The binder covers a largely helical surface of the twitching motility protein PilT from Bacillota. Along the central helix of this surface, glycines and other small residues lie among aromatic and aliphatic side chains, with loops and charged residues at the margins.

Target sequence: MIKLIVGNKGSGKTKRLIDMVNDAVKTSKGNVVCVEKGNTLKFDVSHQARLIDIEDYAVSGFEMFYGFFSGLFAGNYDITEVFVDATFKIGGKDFEAFAVMIDRLARLLGENGATMTFTVSCDKSDLPERVHQYII

Starting sequence of the 91-residue minibinder: MSLSRRRRSDLRQLIYMAALAFFAANGYDPNATEEDAERIADEVMKDSEEELRSLLREYRDGGGTPSLVEIFFALMPLIIKVFRRYLKKRQ

Computed backbone of the complex, before any changes:
Amino acid sequence: MIKLIVGNKGSGKTKRLIDMVNDAVKTSKGNVVCVEKGNTLKFDVSHQARLIDIEDYAVSGFEMFYGFFSGLFAGNYDITEVFVDATFKIGGKDFEAFAVMIDRLARLLGENGATMTFTVSCDKSDLPERVHQYII
Amino acid sequence: MSLSRRRRSDLRQLIYMAALAFFAANGYDPNATEEDAERIADEVMKDSEEELRSLLREYRDGGGTPSLVEIFFALMPLIIKVFRRYLKKRQ
């Protein structure tokens, strides 16, 4: 299942994500992973969640980002929730490439029951309409 | 039939990234697994040559070329086998 938290800078997306991560570690039946850029969430996110700083990897663009998530899920079937902050800082500001990655991740996740939640810094109208179904 | 030099490099990099993430899911820092991830990428590229050739032929017969992610997804069973073998070596 894919979820998108969409809004412009200052709309509270990261705070909403942090609250969801900290709730997920209490309620999830499996492992919770939070992916960010720059290790900025370390003091706000529960230690029960695994925090990954994407800067420790050579990720460039949304195709590589898809490869990263594919490897992550292949490595641990107990991962039930993945949260991704600052998505466009990591993958670049290419709305169509983002939508393609989301479509592919939705297929990957559809059989495993895992959930991915992304913060996306833009107006809803900037996103291809086919991903609007995932906006929460 | 074969991928262009650029597309082979991009596919290799995608497998490398997935290997680092695979190890991360098992508790390893990327700095500790880079050498294994390089070896995995090389091994998958070598071991996938015939499957890749067959996939490219199917797409060309259908009038197209597979995207990098479609190729990666088609190779996933081989990729996972190699990933697991390298993980077992590390225990």

All structures and outcomes described here come from computation, and none from experiment. The binder meets the target mainly through its helices 1 and 3. Each variant is made from, and compared with, the best design so far, called the parent sequence.

## Variant 1: A25→N

Binder A25, in helix 1, rests against target L72 and G75 and makes a backbone hydrogen bond to N76. Modeling suggests that, upon A25→N, the binder loses much of its affinity for the target. No reliable pose emerges, and alanine is kept. A larger, polar amide is probably hard to accommodate where the helix approaches a leucine and a glycine so closely.

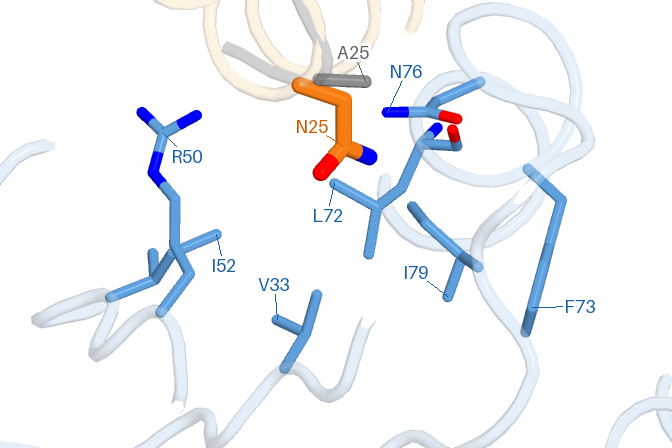
A25→N superimposed on the parent pose, with the old side chain in gray, the new one in orange and target residues, including R50, L72 and N76, in blue. In every panel, a dashed line is a polar contact in that particular model; only those that persist from model to model count as bonds in the text.

## Variant 2: A24→L

The neighboring binder residue, A24, touches target Y57 and makes a backbone hydrogen bond to R50. The modeled interface after A24→L is plausibly less stable. Leucine contacts target R50, I52 and Y57, but the hydrogen bond is gone. Its bulk may disturb the backbone approach by more than the added packing repays, and the substitution is dropped.

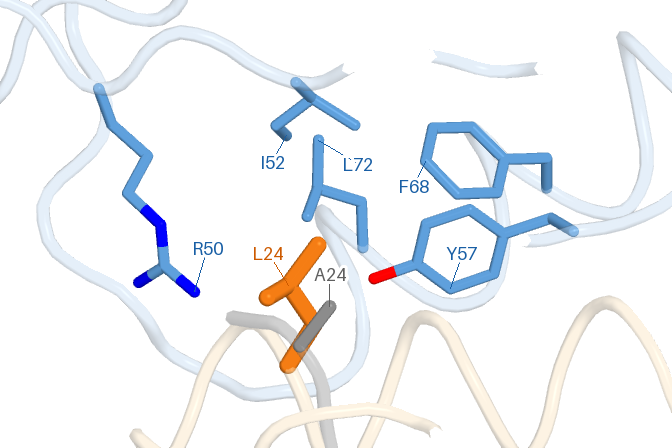
A24→L beside target R50, I52 and Y57.

## Variant 3: M17→Q, A24→L, V69→M, M76→V

In binder helix 1, M17 lies against target Y57, A58, V59 and F68, and A24 meets R50 and Y57. In helix 3, V69 contacts target E63, Y66 and R104, and M76 covers S70. Following the four substitutions, predicted binding is greatly reduced. The binder cannot be placed with confidence, and the parent sequence stands. A24→L is unfavorable alone, but the further loss cannot be assigned to any one change.

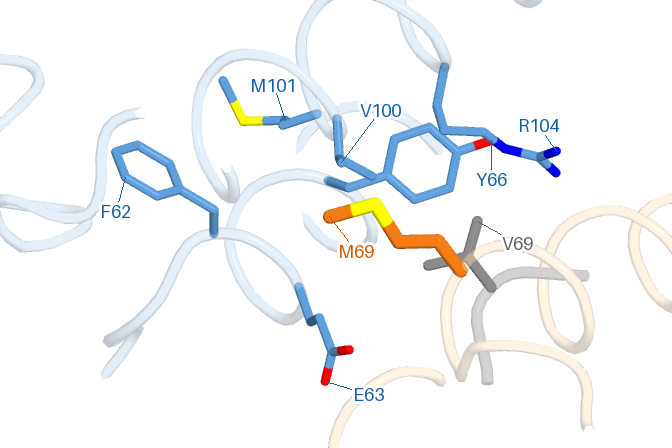
V69→M among target E63, Y66, V100 and R104.

## Variant 4: I80→K

Binder I80, in helix 3, contacts target A74. Modeling suggests that, upon I80→K, the binder gains affinity. Lysine still touches A74, while the hydrogen bond from binder R84 to target Y77 disappears, so the contacts do not explain the gain. Possibly lysine suits a partly exposed site, packing with its methylene groups while its charge stays in water. K80 is carried forward.

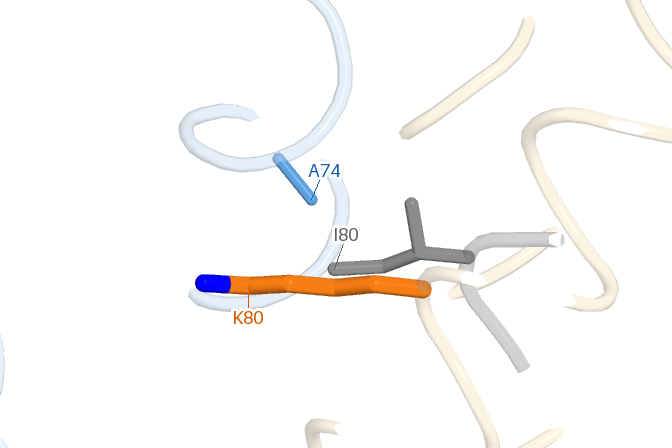
I80→K next to target A74.

## Variant 5: M17→Q

Binder M17 occupies the mostly nonpolar patch formed by target Y57, A58, V59 and F68. After M17→Q, the predicted interface is far less stable. Glutamine hydrogen-bonds to the backbone of target A58 and touches V59 and M64, but leaves both aromatic rings. Farther along the helix, binder A25 and N26 lose their contacts with target G75 and N76. Methionine, which is retained, appears to anchor helix 1 in a way that a polar side chain of similar length cannot.

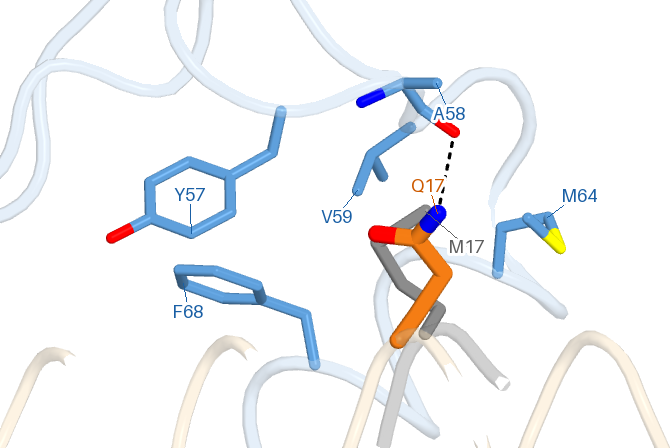
M17→Q with target Y57, A58, V59, M64 and F68.

## Variant 6: L20→Y, A25→K, L68→M, E70→Y

Binder L20 leans on target Y57, and binder A25 adjoins L72, G75 and N76. In helix 3 of the parent sequence, L68 touches target E63 and E70 forms a salt bridge with target R104. Following these substitutions, computed binding is sharply reduced. There is no dependable pose, and none of the changes is kept. A long, charged residue at position 25 is a reasonable suspect given variant 1, although its effect is not isolated.

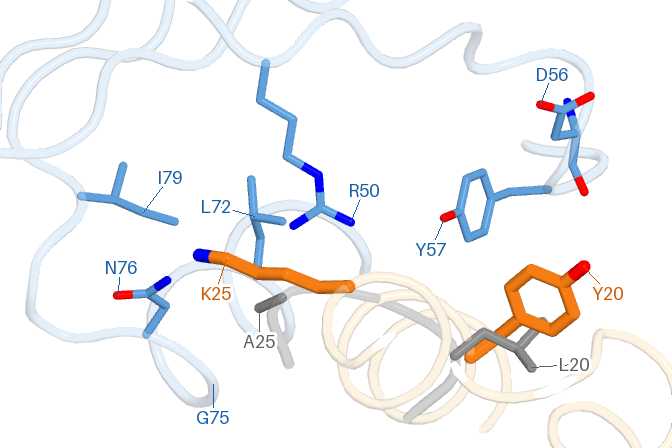
A25→K and L20→Y superimposed on the parent pose, near target Y57, L72, G75 and N76.

## Variant 7: E70→Y

Here the only residue replaced is binder E70, the salt-bridge partner of target R104. Modeling suggests that, upon E70→Y, the binder roughly retains its affinity. Tyrosine finds no lasting contact, binder L68 leaves target E63, and binder R84 regains its hydrogen bond to target Y77. The salt bridge seems to contribute little, as is common for ion pairs exposed to water. The parent sequence is unchanged.

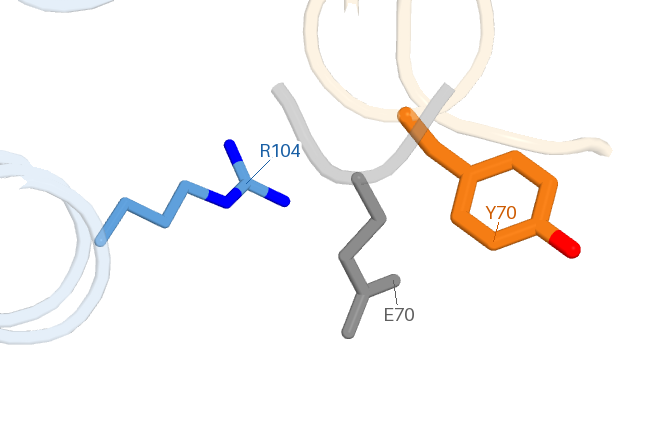
E70→Y opposite target R104.

## Variant 8: M17→F, A21→T, V69→D, F73→R

In binder helix 1, M17 fills the patch around target Y57 and F68, and A21 sits against F68, G71 and L72. In helix 3, V69 contacts target E63, Y66 and R104, while F73 only grazes Y66. The interface after these substitutions is predicted to be much less stable. No pose can be trusted, and the variant is discarded. Aspartate may be repelled by target E63, and the larger residues may crowd helix 1, but these effects cannot be separated.

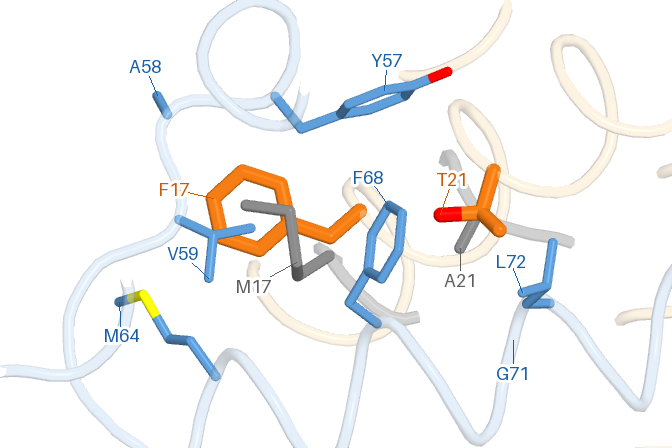
M17→F and A21→T with target Y57, V59, F68, G71 and L72.

## Variant 9: L14→K, F73→Y, K80→G, F83→H

Binder L14, in helix 1, lies on target M64 and G67. In helix 3, K80 contacts target A74, F73 brushes Y66, and F83 just reaches G71 and A74. Following the four changes, expected binding is greatly reduced. The complex has no well-defined arrangement, and the parent sequence is kept. A charge on the nonpolar face of helix 1 and a helix-weakening glycine in helix 3 could both contribute, though neither is tested alone.

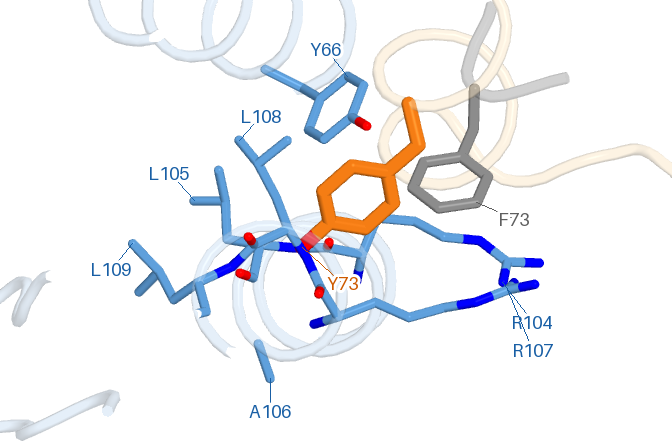
F73→Y superimposed on the parent pose, near target Y66, R104, R107 and L108.

## Variant 10: A25→M

Binder A25 still adjoins target L72 and G75, with its backbone bonded to N76. Modeling suggests that, upon A25→M, the binder loses affinity. Methionine extends the packing to target R50, N76 and I79, and the backbone hydrogen bond switches from N76 to R50. Binder R84 also recovers its bond to target Y77. A nonpolar chain seems better tolerated than asparagine, but every larger residue tried here accompanies a loss, which suggests limited room. Alanine stays.

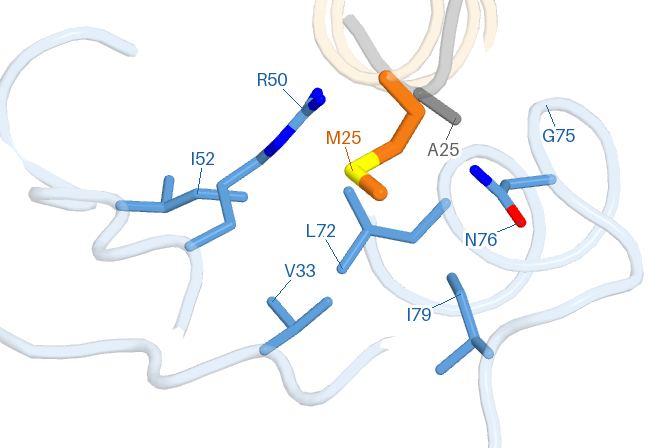
A25→M among target R50, L72, G75, N76 and I79.

## Variant 11: L68→M

Binder L68 lies alongside target E63. The modeled interface after L68→M is plausibly as stable as before. Methionine makes only glancing contact with E63, so this packing against a charged side chain is probably worth little. The substitution is not adopted.

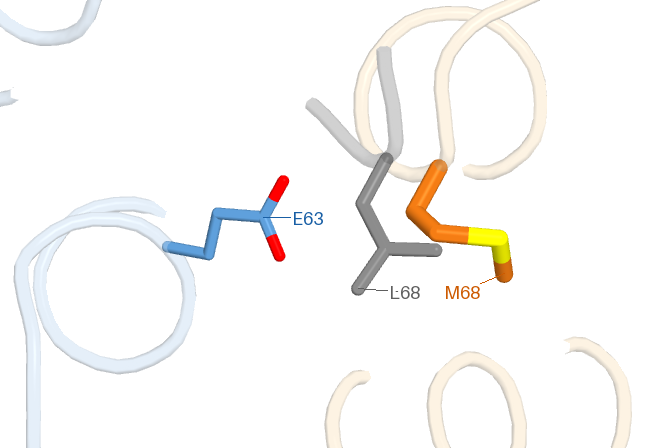
L68→M beside target E63.

## Variant 12: E70→K

This substitution reverses the charge of binder E70, which pairs with target R104. Following E70→K, predicted binding is essentially unaltered. Lysine has no persistent partner, and binder L68 again loses touch with target E63. As with tyrosine, the side chain can presumably turn toward solvent at little cost. The parent sequence keeps E70.

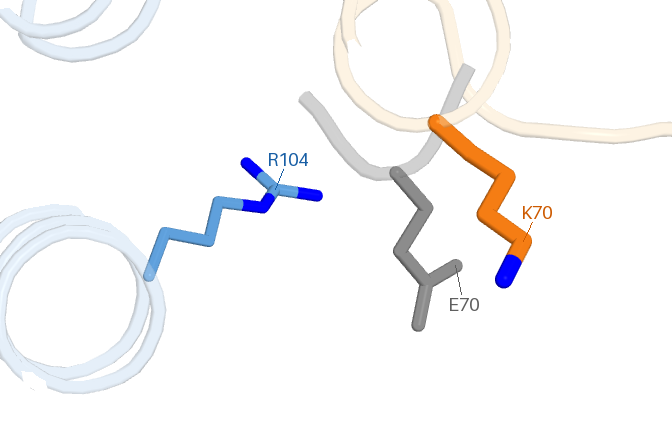
E70→K opposite target R104.

## Variant 13: F72→Y

In the parent sequence, F72 of binder helix 3 covers target Y66, G67 and S70. Modeling suggests that, upon F72→Y, the binder keeps about the same affinity. Tyrosine touches and hydrogen-bonds to S70 but gives up Y66 and G67. Binder F22 and L68 also lose contact with target G71 and E63, respectively. The new bond may simply offset the lost packing, and the change is not kept.

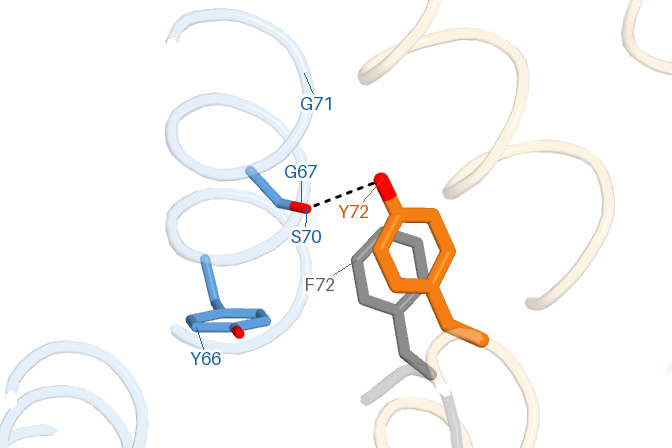
F72→Y with target Y66, G67, S70 and G71.

## Variant 14: F72→V

The same binder ring, spanning target Y66, G67 and S70, is exchanged for a small, branched side chain. The computed interface after F72→V is plausibly more stable. Valine touches only Y66, but in helix 1, L14 now reaches target E63 and M17 reaches target M64. Removing bulk from helix 3 may let helix 1 settle closer to the target. V72 joins K80 in the parent sequence.

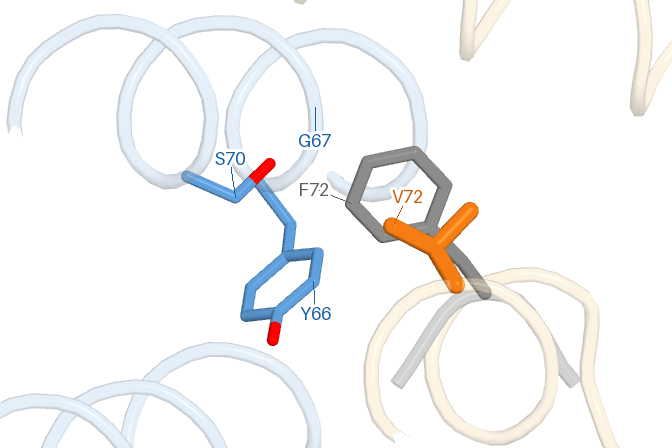
F72→V with target Y66, G67 and S70.

## Variant 15: L14→V, A21→G, N31→K, Y59→F

Binder L14 contacts target E63, M64 and G67, and binder A21 contacts F68, G71 and L72. N31 and Y59, in binder helix 2, have no consistent contact with the target. Following the four substitutions, predicted binding is enhanced.

V14 keeps target E63 and M64, G21 only skims the former partners of alanine, and K31 and F59 remain off the interface. Binder A18 now meets target G67, binder A24 meets F68, and binder F22 forms a backbone-to-backbone hydrogen bond with G71, although binder Q13 leaves M64. The smaller side chains may allow helix 1 to nestle against the target's glycines, but no single substitution can be credited. All four are carried forward.

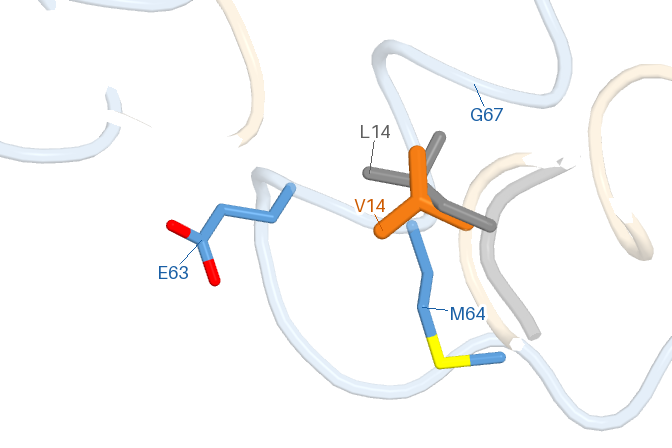
L14→V with target E63, M64 and G67.

## Variant 16: V69→M

Binder V69 sits among target E63, Y66, V100 and R104. Modeling suggests that, upon V69→M, the binder's affinity stays about the same. Methionine keeps these neighbors and adds target F62 and M101, while target R104 packs against binder E70 in place of F73. The extra burial may be balanced by the cost of ordering a flexible side chain. Valine is retained.

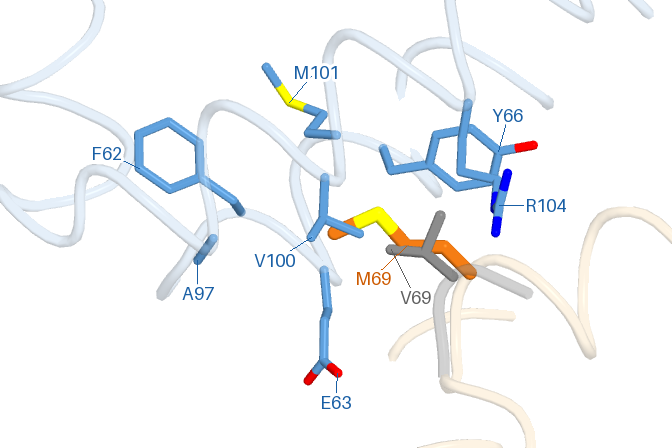
V69→M among target F62, E63, Y66, V100, M101 and R104.

## The resulting design

The best design is variant 15, which carries L14→V, A21→G, N31→K, Y59→F, F72→V and I80→K. Its interface is modeled with confidence, and its predicted binding is far better than that of the starting design.

Final sequence: MSLSRRRRSDLRQVIYMAALGFFAANGYDPKATEEDAERIADEVMKDSEEELRSLLREFRDGGGTPSLVEIVFALMPLIKKVFRRYLKKRQ

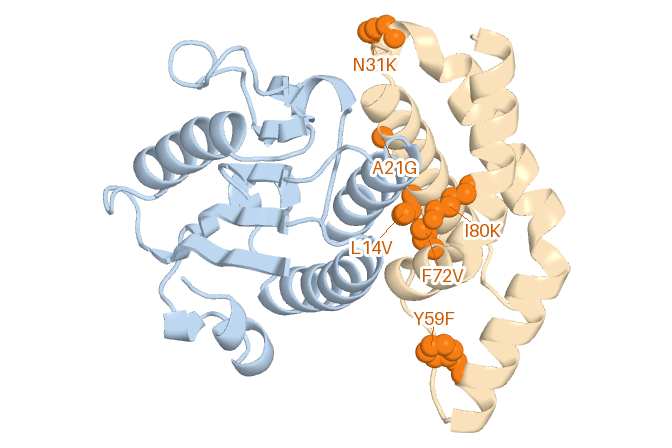
The final complex, with the target in pale blue, the binder in pale orange and side chains that differ from the start as orange spheres.

## What the target wants from a binder

The predictions favor a close fit of binder helix 1 along target G67, G71 and G75. Methionine at binder position 17 provides a nonpolar anchor against target Y57, V59, M64 and F68, and alanine is preferred at positions 24 and 25, where backbone hydrogen bonds reach target R50 and N76. Small residues at binder positions 14 and 21 fit this picture, though they are supported only as part of a group. Binder L20 and P30 on target Y57, and F22 and N26 near target G75, extend the interface but are not tested individually.

In binder helix 3, the predictions favor valine over an aromatic ring at position 72 and lysine over isoleucine at 80. Positions 68 and 69 accept methionine, and position 70 can give up its salt bridge with little effect. The changes to avoid are a polar replacement such as glutamine at 17 and added bulk at 24 or 25, especially polar bulk at 25. On this surface, a side chain that makes more contacts does not by itself improve predicted binding, and leaving helix 1 room to lie close appears to matter more.